Design review of a minibinder against a NeuD-family sugar O-acyltransferase

The target is a sugar O-acyltransferase of the sialic acid O-acetyltransferase NeuD family, from the Terrabacteria group, and the sequence shown may be one domain of it. Its binding site combines helical residues with several loops, presenting a hydrophobic patch bordered by lysines, asparagines and an aspartate.

Target sequence: MKIIIIGGKGTAVNIADHIINAQRVHGQAIEFLGYAIDDPSLKDSINGHPIVCTTDKLHSIYGKYSDVKFIFSLYKPEKMIERVKLLKSYGIPQGKFHTFVHPTSYVSDHVKLGVGNAILSNCSINSNVSIGDYNIINSNVVIEHDSSIGNNNFIAATTCVGSSVEIKNGTFIGLNSSIREKTVIHNFSFVGIGSNVLNDVESGAVVYGNPAKERKK

Starting binder sequence: GDDEDDEDLTEEQRYDRYYELFGTILELVSEVNRAFERRGPSELSRRKRRRLEELLRRIDRNFKRMGLNNRRLRRAVRRDIAEARRILR

Here is the predicted structure of the unmutated complex.
């Protein structure tokens, strides 16, 4: 399996490093090919790995290769709707996206995983969890039993998701957050860094703090 | 009243409704794609597959056109989602 990452900064580089580690240190049958990036001012490589094309040419050049698949990394807190629309705009078939799981992560045999996810190092994905498509689950995330994660979510490092939690779609969950059991995090909401979420977070809401409170305008 | 109270909604409430619908569409696309991977007795017929593809295209087109305020297109999107889910069952 050969992977091209859509993106070239921060998260994209970190996912690439995890894939390389999975191959070189853990013997996983996976290879990192390079980045697809739109910035014409960028050099031809990042950390010794090539920028292989712009995102608008990705499918036309690489879509024909059955062993080449993609991971989308371009989520950003203030732009989740825009970035989900961007992913859809590529017109790339869902079957061209790969779910990567770093070998150090525990994933229960009773987990259902969709396509296009990146589950980075030292995560614990517990019994009867379901995870949809296009999620980025950063290092040291714990997802407790019976929780569901929808599509297009970004869960930042060290977050603990309690049991029977429902995280819907297009959410951004900040570093080191704690989500109380049986909480619902609704579509396109934002949970700020270090938040302790005790109550449902409504669609489009922004919450911060301990306990987490909605910021209103 | 839900959609029947559209005229009384604040701008923030119209955005929340848009976010909910977009999330529902994302869920439906994932459900359909999983259904297309079924094999054996649960495999979708060619007719059901073609119909689901048509519905997804129509949902995408109408969702792009409806914005925050087009009640007619929003209702058409919701009806198409419901039909797609009936086919998946």

The binder has 89 residues and meets the target mainly through its first helix. Binder Tyr19, Phe22 and Leu26 cover the patch formed by target Ile81, Val84 and Phe188. Polar side chains along the same helix reach the surrounding surface, and the second helix contributes a salt bridge.

All structures and binding outcomes here are computed rather than measured. Each trial applies an edit to the template, meaning the best binder so far, and is judged against it.

Trial 1. The Gly23→Ala variant is predicted to bind the target less strongly than the template. Binder Gly23, in the first helix, makes a backbone hydrogen bond to target Asn169. The alanine variant has no reliable bound arrangement, so its contacts are unknown, but the helix may lie too close to the target here to admit a methyl group. Glycine stays.

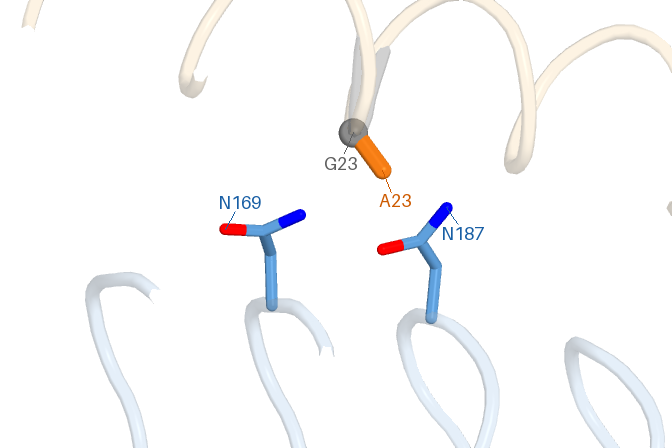
Gly23→Ala is laid onto the template's pose near target Asn169 and Asn187, with the old residue in gray, the new side chain in orange and target residues in blue. The close-ups each come from a single predicted structure, whose polar contacts are dashed; some don't hold up in repeat predictions, and the text doesn't count them.

Trial 2. The interaction made by the Tyr19→Glu variant loses predicted strength against the template. Binder Tyr19, also in the first helix, rests against target Ile81, Phe188, Ser203 and Gly204, whereas the variant cannot be placed with confidence. A carboxylate is probably a poor cover for this partly hydrophobic surface, since burying it means stripping away water. The edit is dropped.

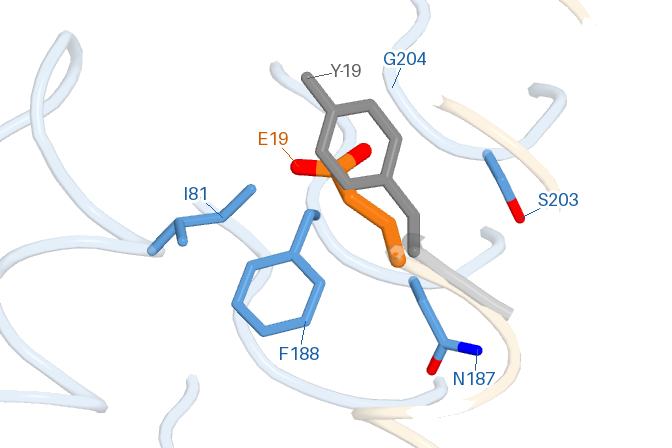
Tyr19→Glu is overlaid on the template's pose beside target Ile81, Phe188, Ser203 and Gly204.

Trial 3. For Leu26→Thr, the computed binding verdict is unfavorable. The binder's leucine reaches from the first helix to target Val84 and Phe188, and how the variant would sit is uncertain. Threonine is shorter, more polar and less suited to a helix, any of which could loosen that packing. Leucine is retained.

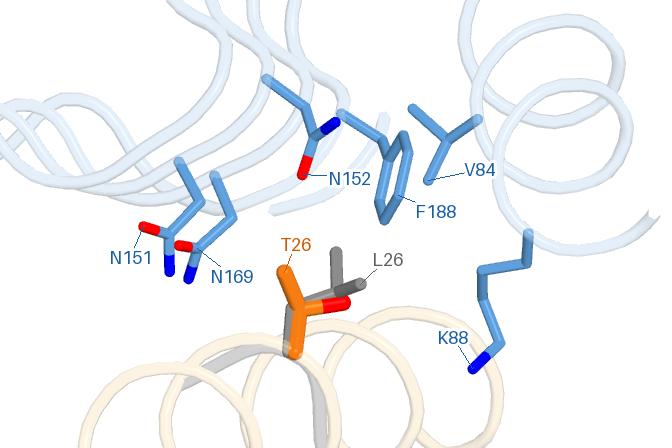
Leu26→Thr is shown on the template's pose with target Val84, Asn151, Asn169 and Phe188.

Trial 4. Once Phe22→Asp is introduced, the modelled interaction with the target weakens. Binder Phe22 lies in the middle of the first helix's hydrophobic face, touching target Ile81, Val84, Lys85, Lys88 and Phe188. No dependable complex emerges for the variant. Any attraction between aspartate and the lysines presumably fails to repay the loss of the ring, and the template stands.

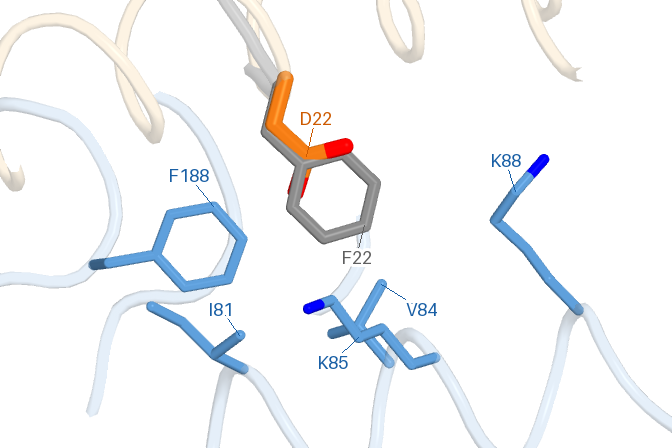
Phe22→Asp is placed on the template's pose among target Ile81, Val84, Lys85, Lys88 and Phe188.

Trial 5. With Asp60→Gln, predicted binding to the target drops. Binder Asp60 forms a salt bridge from the second helix to target Lys88. The variant's position is unresolved, but a neutral amide cannot preserve that charge pair, which suggests that negative charge near this lysine is useful. Aspartate stays.

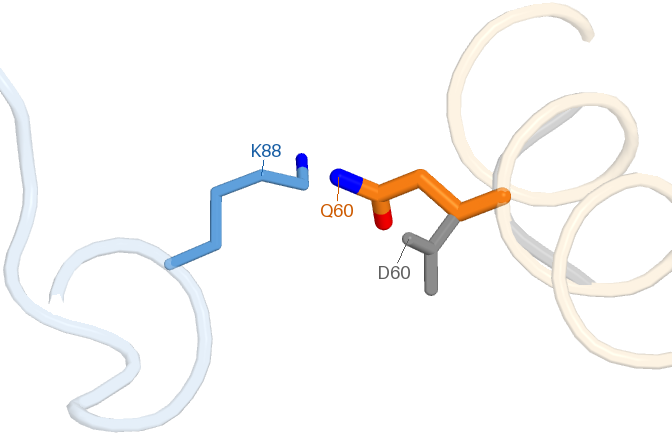
Asp60→Gln is overlaid on the template's pose next to target Lys88.

Trial 6. The Gly23→His variant is expected to bind less strongly than the template. It yields no trustworthy placement in which to check the backbone hydrogen bond to target Asn169. As with alanine, crowding is the likely cause, this time from a whole ring. The edit is not kept.

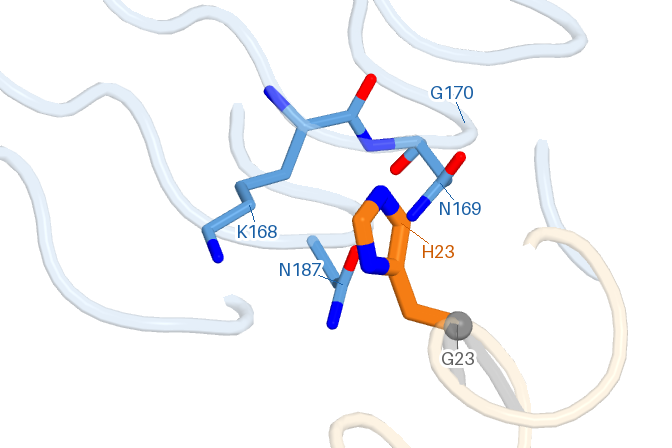
Gly23→His is shown on the template's pose with target Lys168, Asn169, Gly170 and Asn187.

Trial 7. The interaction made by the Arg34→Gln variant is computed to lose strength against the template. Binder Arg34, toward the end of the first helix, forms a salt bridge with target Asp133. The variant's docking is too uncertain to describe, though removing the positive charge plausibly releases an anchor at this end of the interface. The starting design remains the template.

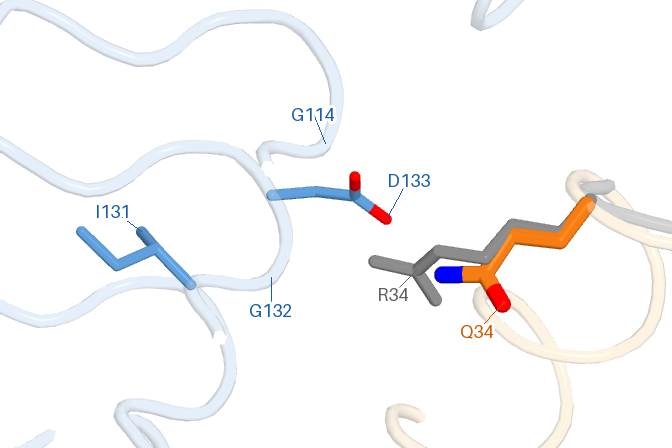
Arg34→Gln is laid onto the template's pose near target Gly114, Ile131, Gly132 and Asp133.

Trial 8. For Tyr19→Leu, the predicted binding verdict is favorable. Leucine keeps the tyrosine's packing against target Ile81 and Phe188 while giving up that against Ser203 and Gly204. Taken with the glutamate result, this suggests that the position needs nonpolar contact, and that a compact side chain supplies it more comfortably than a hydroxyl-bearing ring. This variant becomes the template.

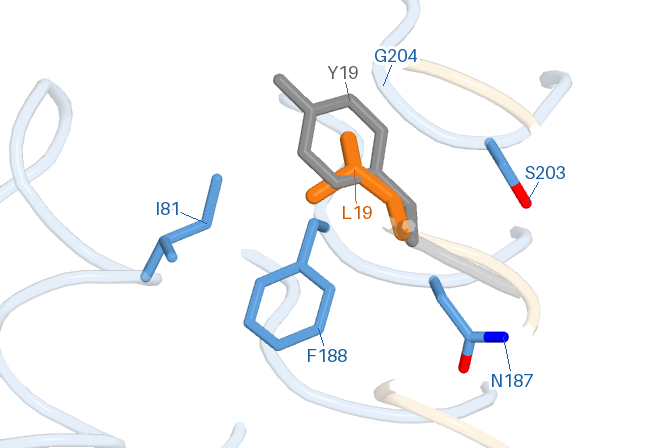
Tyr19→Leu is shown with target Ile81, Phe188, Ser203 and Gly204.

Trial 9. Once Glu27→Asp is introduced, the modelled interaction strengthens greatly. Both side chains hydrogen-bond from the binder's first helix to target Asn169, so the contacts alone do not explain the gain. Aspartate is one methylene shorter and may fit the gap better, or give up less freedom on binding. The edit is carried forward with Leu19.

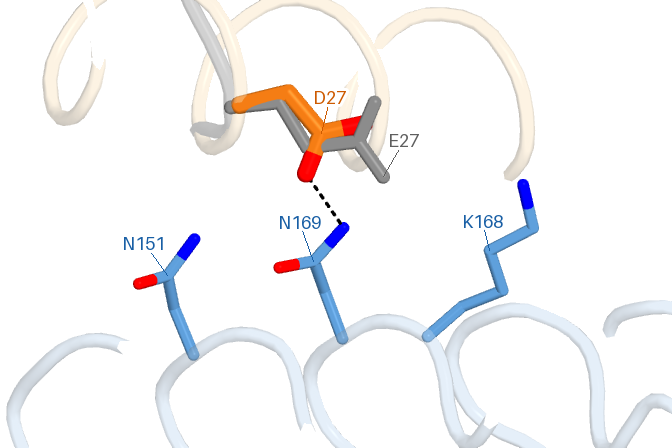
Glu27→Asp appears beside target Asn151, Lys168 and Asn169.

Trial 10. With Lys64→Glu, predicted binding holds about steady. Neither side chain at this second-helix position makes a persistent contact with the target, which probably explains why even a charge reversal matters little. The template keeps its lysine.

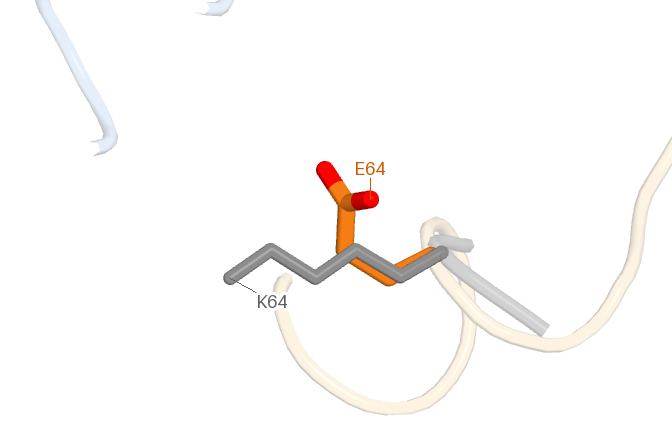
Lys64→Glu is shown with no target residue close enough to draw.

Trial 11. The Val29→Glu variant is predicted to bind more strongly than the template. Binder Val29, in the first helix, has no lasting target contact, but glutamate forms a salt bridge with target Lys88. Binder Leu19 also picks up contact with target Ser203. The added charge pair is the likeliest source of the gain, in keeping with the cost of neutralizing binder Asp60. Glu29 joins the template.

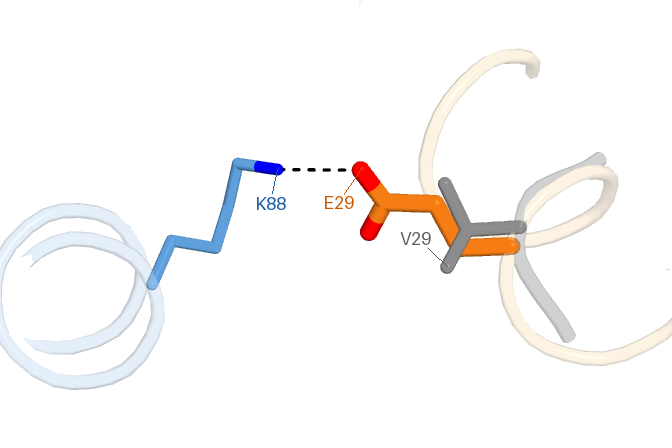
Val29→Glu is drawn next to target Lys88.

Trial 12. The interaction made by the Phe22→Ile variant loses a great deal of predicted strength. Isoleucine retains contact with target Phe188 but no longer reaches Ile81, Val84, Lys85 or Lys88. The template's backbone hydrogen bond from binder Leu26 to target Asn151 disappears, as does the salt bridge from binder Asp60 to target Lys88. A new bridge between binder Asp16 and target Lys217 does not compensate. Hydrophobicity alone seems insufficient, and the ring may help seat the whole binder. Phenylalanine stays.

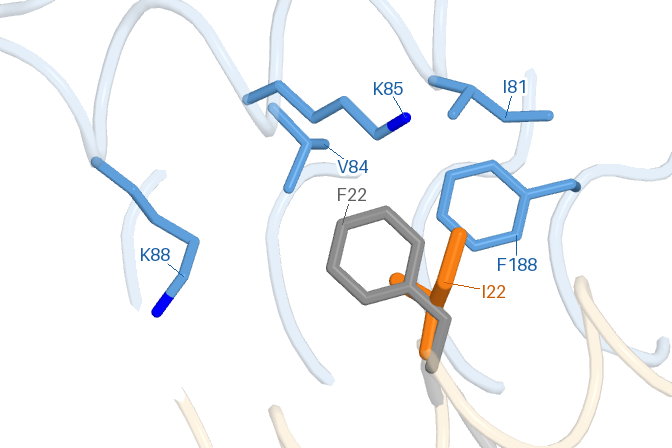
Phe22→Ile is shown among target Ile81, Val84, Lys85, Lys88 and Phe188.

Trial 13. For Leu19→Asn, the computed binding verdict is strongly unfavorable. Binder Leu19 lies against target Ile81, Phe188 and Ser203, while asparagine keeps only Phe188. The side chains are similar in size, so polarity is the probable cause, as it was with glutamate. The template keeps leucine.

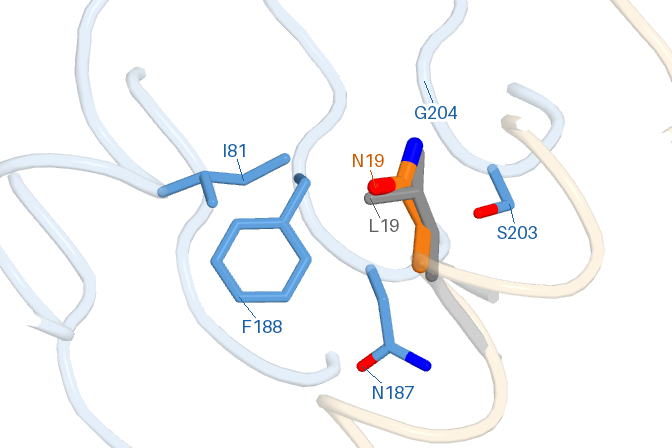
Leu19→Asn appears with target Ile81, Phe188 and Ser203.

Trial 14. Once Gly23→Asn is introduced, the predicted interaction weakens sharply. Where glycine allows a backbone hydrogen bond to target Asn169, asparagine leaves the binder without a convincing bound position. Small, aromatic and polar replacements all fare worse than glycine, which points to a lack of room. The edit is discarded.

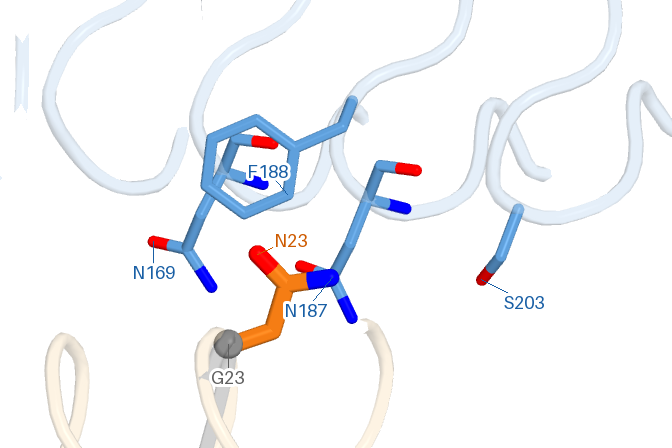
Gly23→Asn is overlaid on the template's pose near target Asn169, Asn187, Phe188 and Ser203.

Trial 15. With Glu37→Met, modelled binding stays about level. Binder Glu37, at the far end of the first helix, only grazes target Gln94 and Val115, and methionine just brushes Val115. Binder Glu20 also loses its hydrogen bonds to target Asn187 and Ser203, suggesting that neither those bonds nor this edge position contributes much. The template is unchanged.

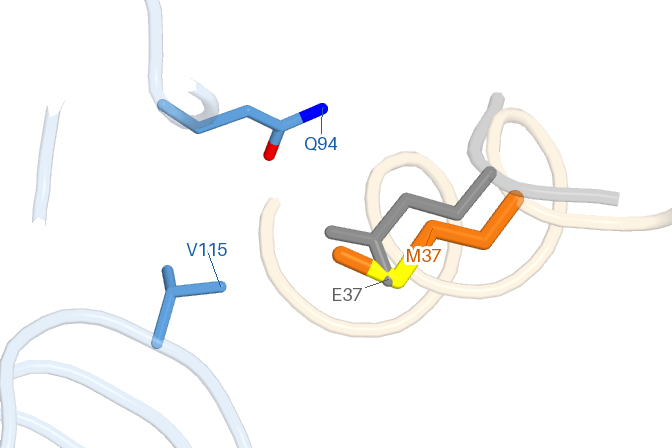
Glu37→Met is drawn beside target Gln94 and Val115.

Trial 16. The Phe22→Met variant is expected to bind far less strongly than the template. Methionine still meets target Ile81, Val84, Lys85 and Phe188 but misses Lys88, while binder Tyr15 gains contact with target Ile81. These modest changes hardly account for so large a loss. Together with the aspartate and isoleucine results, it suggests a need for the broad, rigid face of the ring. Phenylalanine is retained.

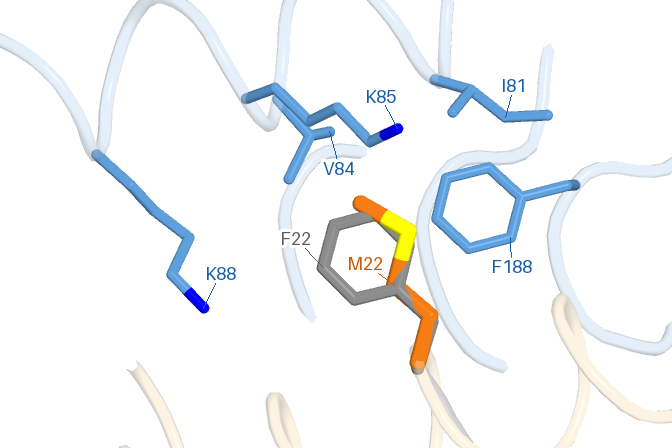
Phe22→Met is shown with target Ile81, Val84, Lys85, Lys88 and Phe188.

Trial 17. The interaction made by the Asp16→Arg variant gains predicted strength over the template. Binder Asp16, early in the first helix, scarcely reaches target Ser203, whereas the longer arginine settles against it. Replacing a negative charge with a positive one near target Glu202 may also help, although no salt bridge is seen there. The edit is kept.

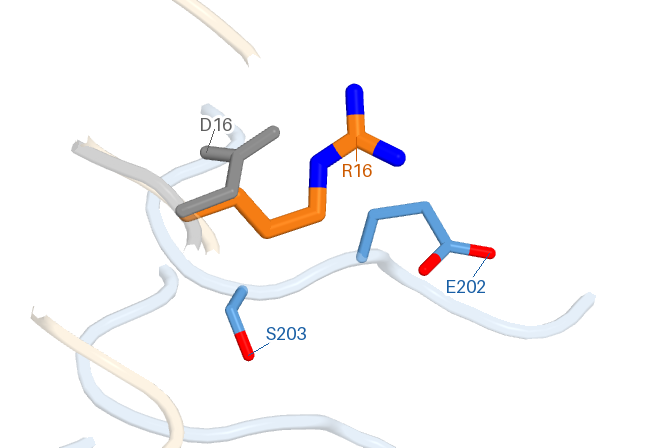
Asp16→Arg appears beside target Glu202 and Ser203.

The best design overall is Asp16→Arg/Tyr19→Leu/Glu27→Asp/Val29→Glu. Its predicted binding is far better than that of the starting design, and its interface is modelled with confidence.

Final binder sequence: GDDEDDEDLTEEQRYRRYLELFGTILDLESEVNRAFERRGPSELSRRKRRRLEELLRRIDRNFKRMGLNNRRLRRAVRRDIAEARRILR

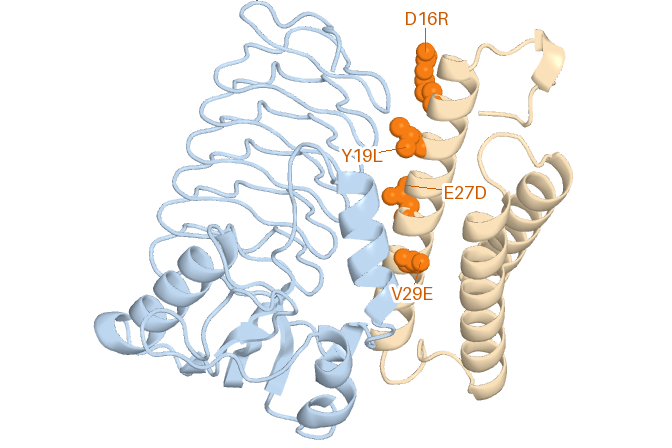
The whole final complex is shown with the target in pale blue, the binder in pale orange and the side chains that differ from the start as orange spheres.

For this target, the predictions favor a helix that covers target Ile81, Val84 and Phe188 with binder Leu19, Phe22 and Leu26. Binder position 19 does best with a compact nonpolar side chain, and position 22 with its aromatic ring. Beside this core, binder Gly23 appears to let the backbone approach target Asn169, and a short aspartate at binder position 27 is preferred to glutamate as a hydrogen-bond partner for that same residue.

Around the core, the predictions favor complementary charges: binder Glu29 and Asp60 for target Lys88, and binder Arg34 for target Asp133. They also favor an arginine at binder position 16, which reaches target Ser203. Binder positions 37 and 64 are indifferent to the edits tried. The changes to avoid in the binder are adding a side chain at 23, placing polar or charged residues at 19, 22 or 26, exchanging the ring at 22 for a branched or flexible hydrophobic chain, and neutralizing the charge at 34 or 60.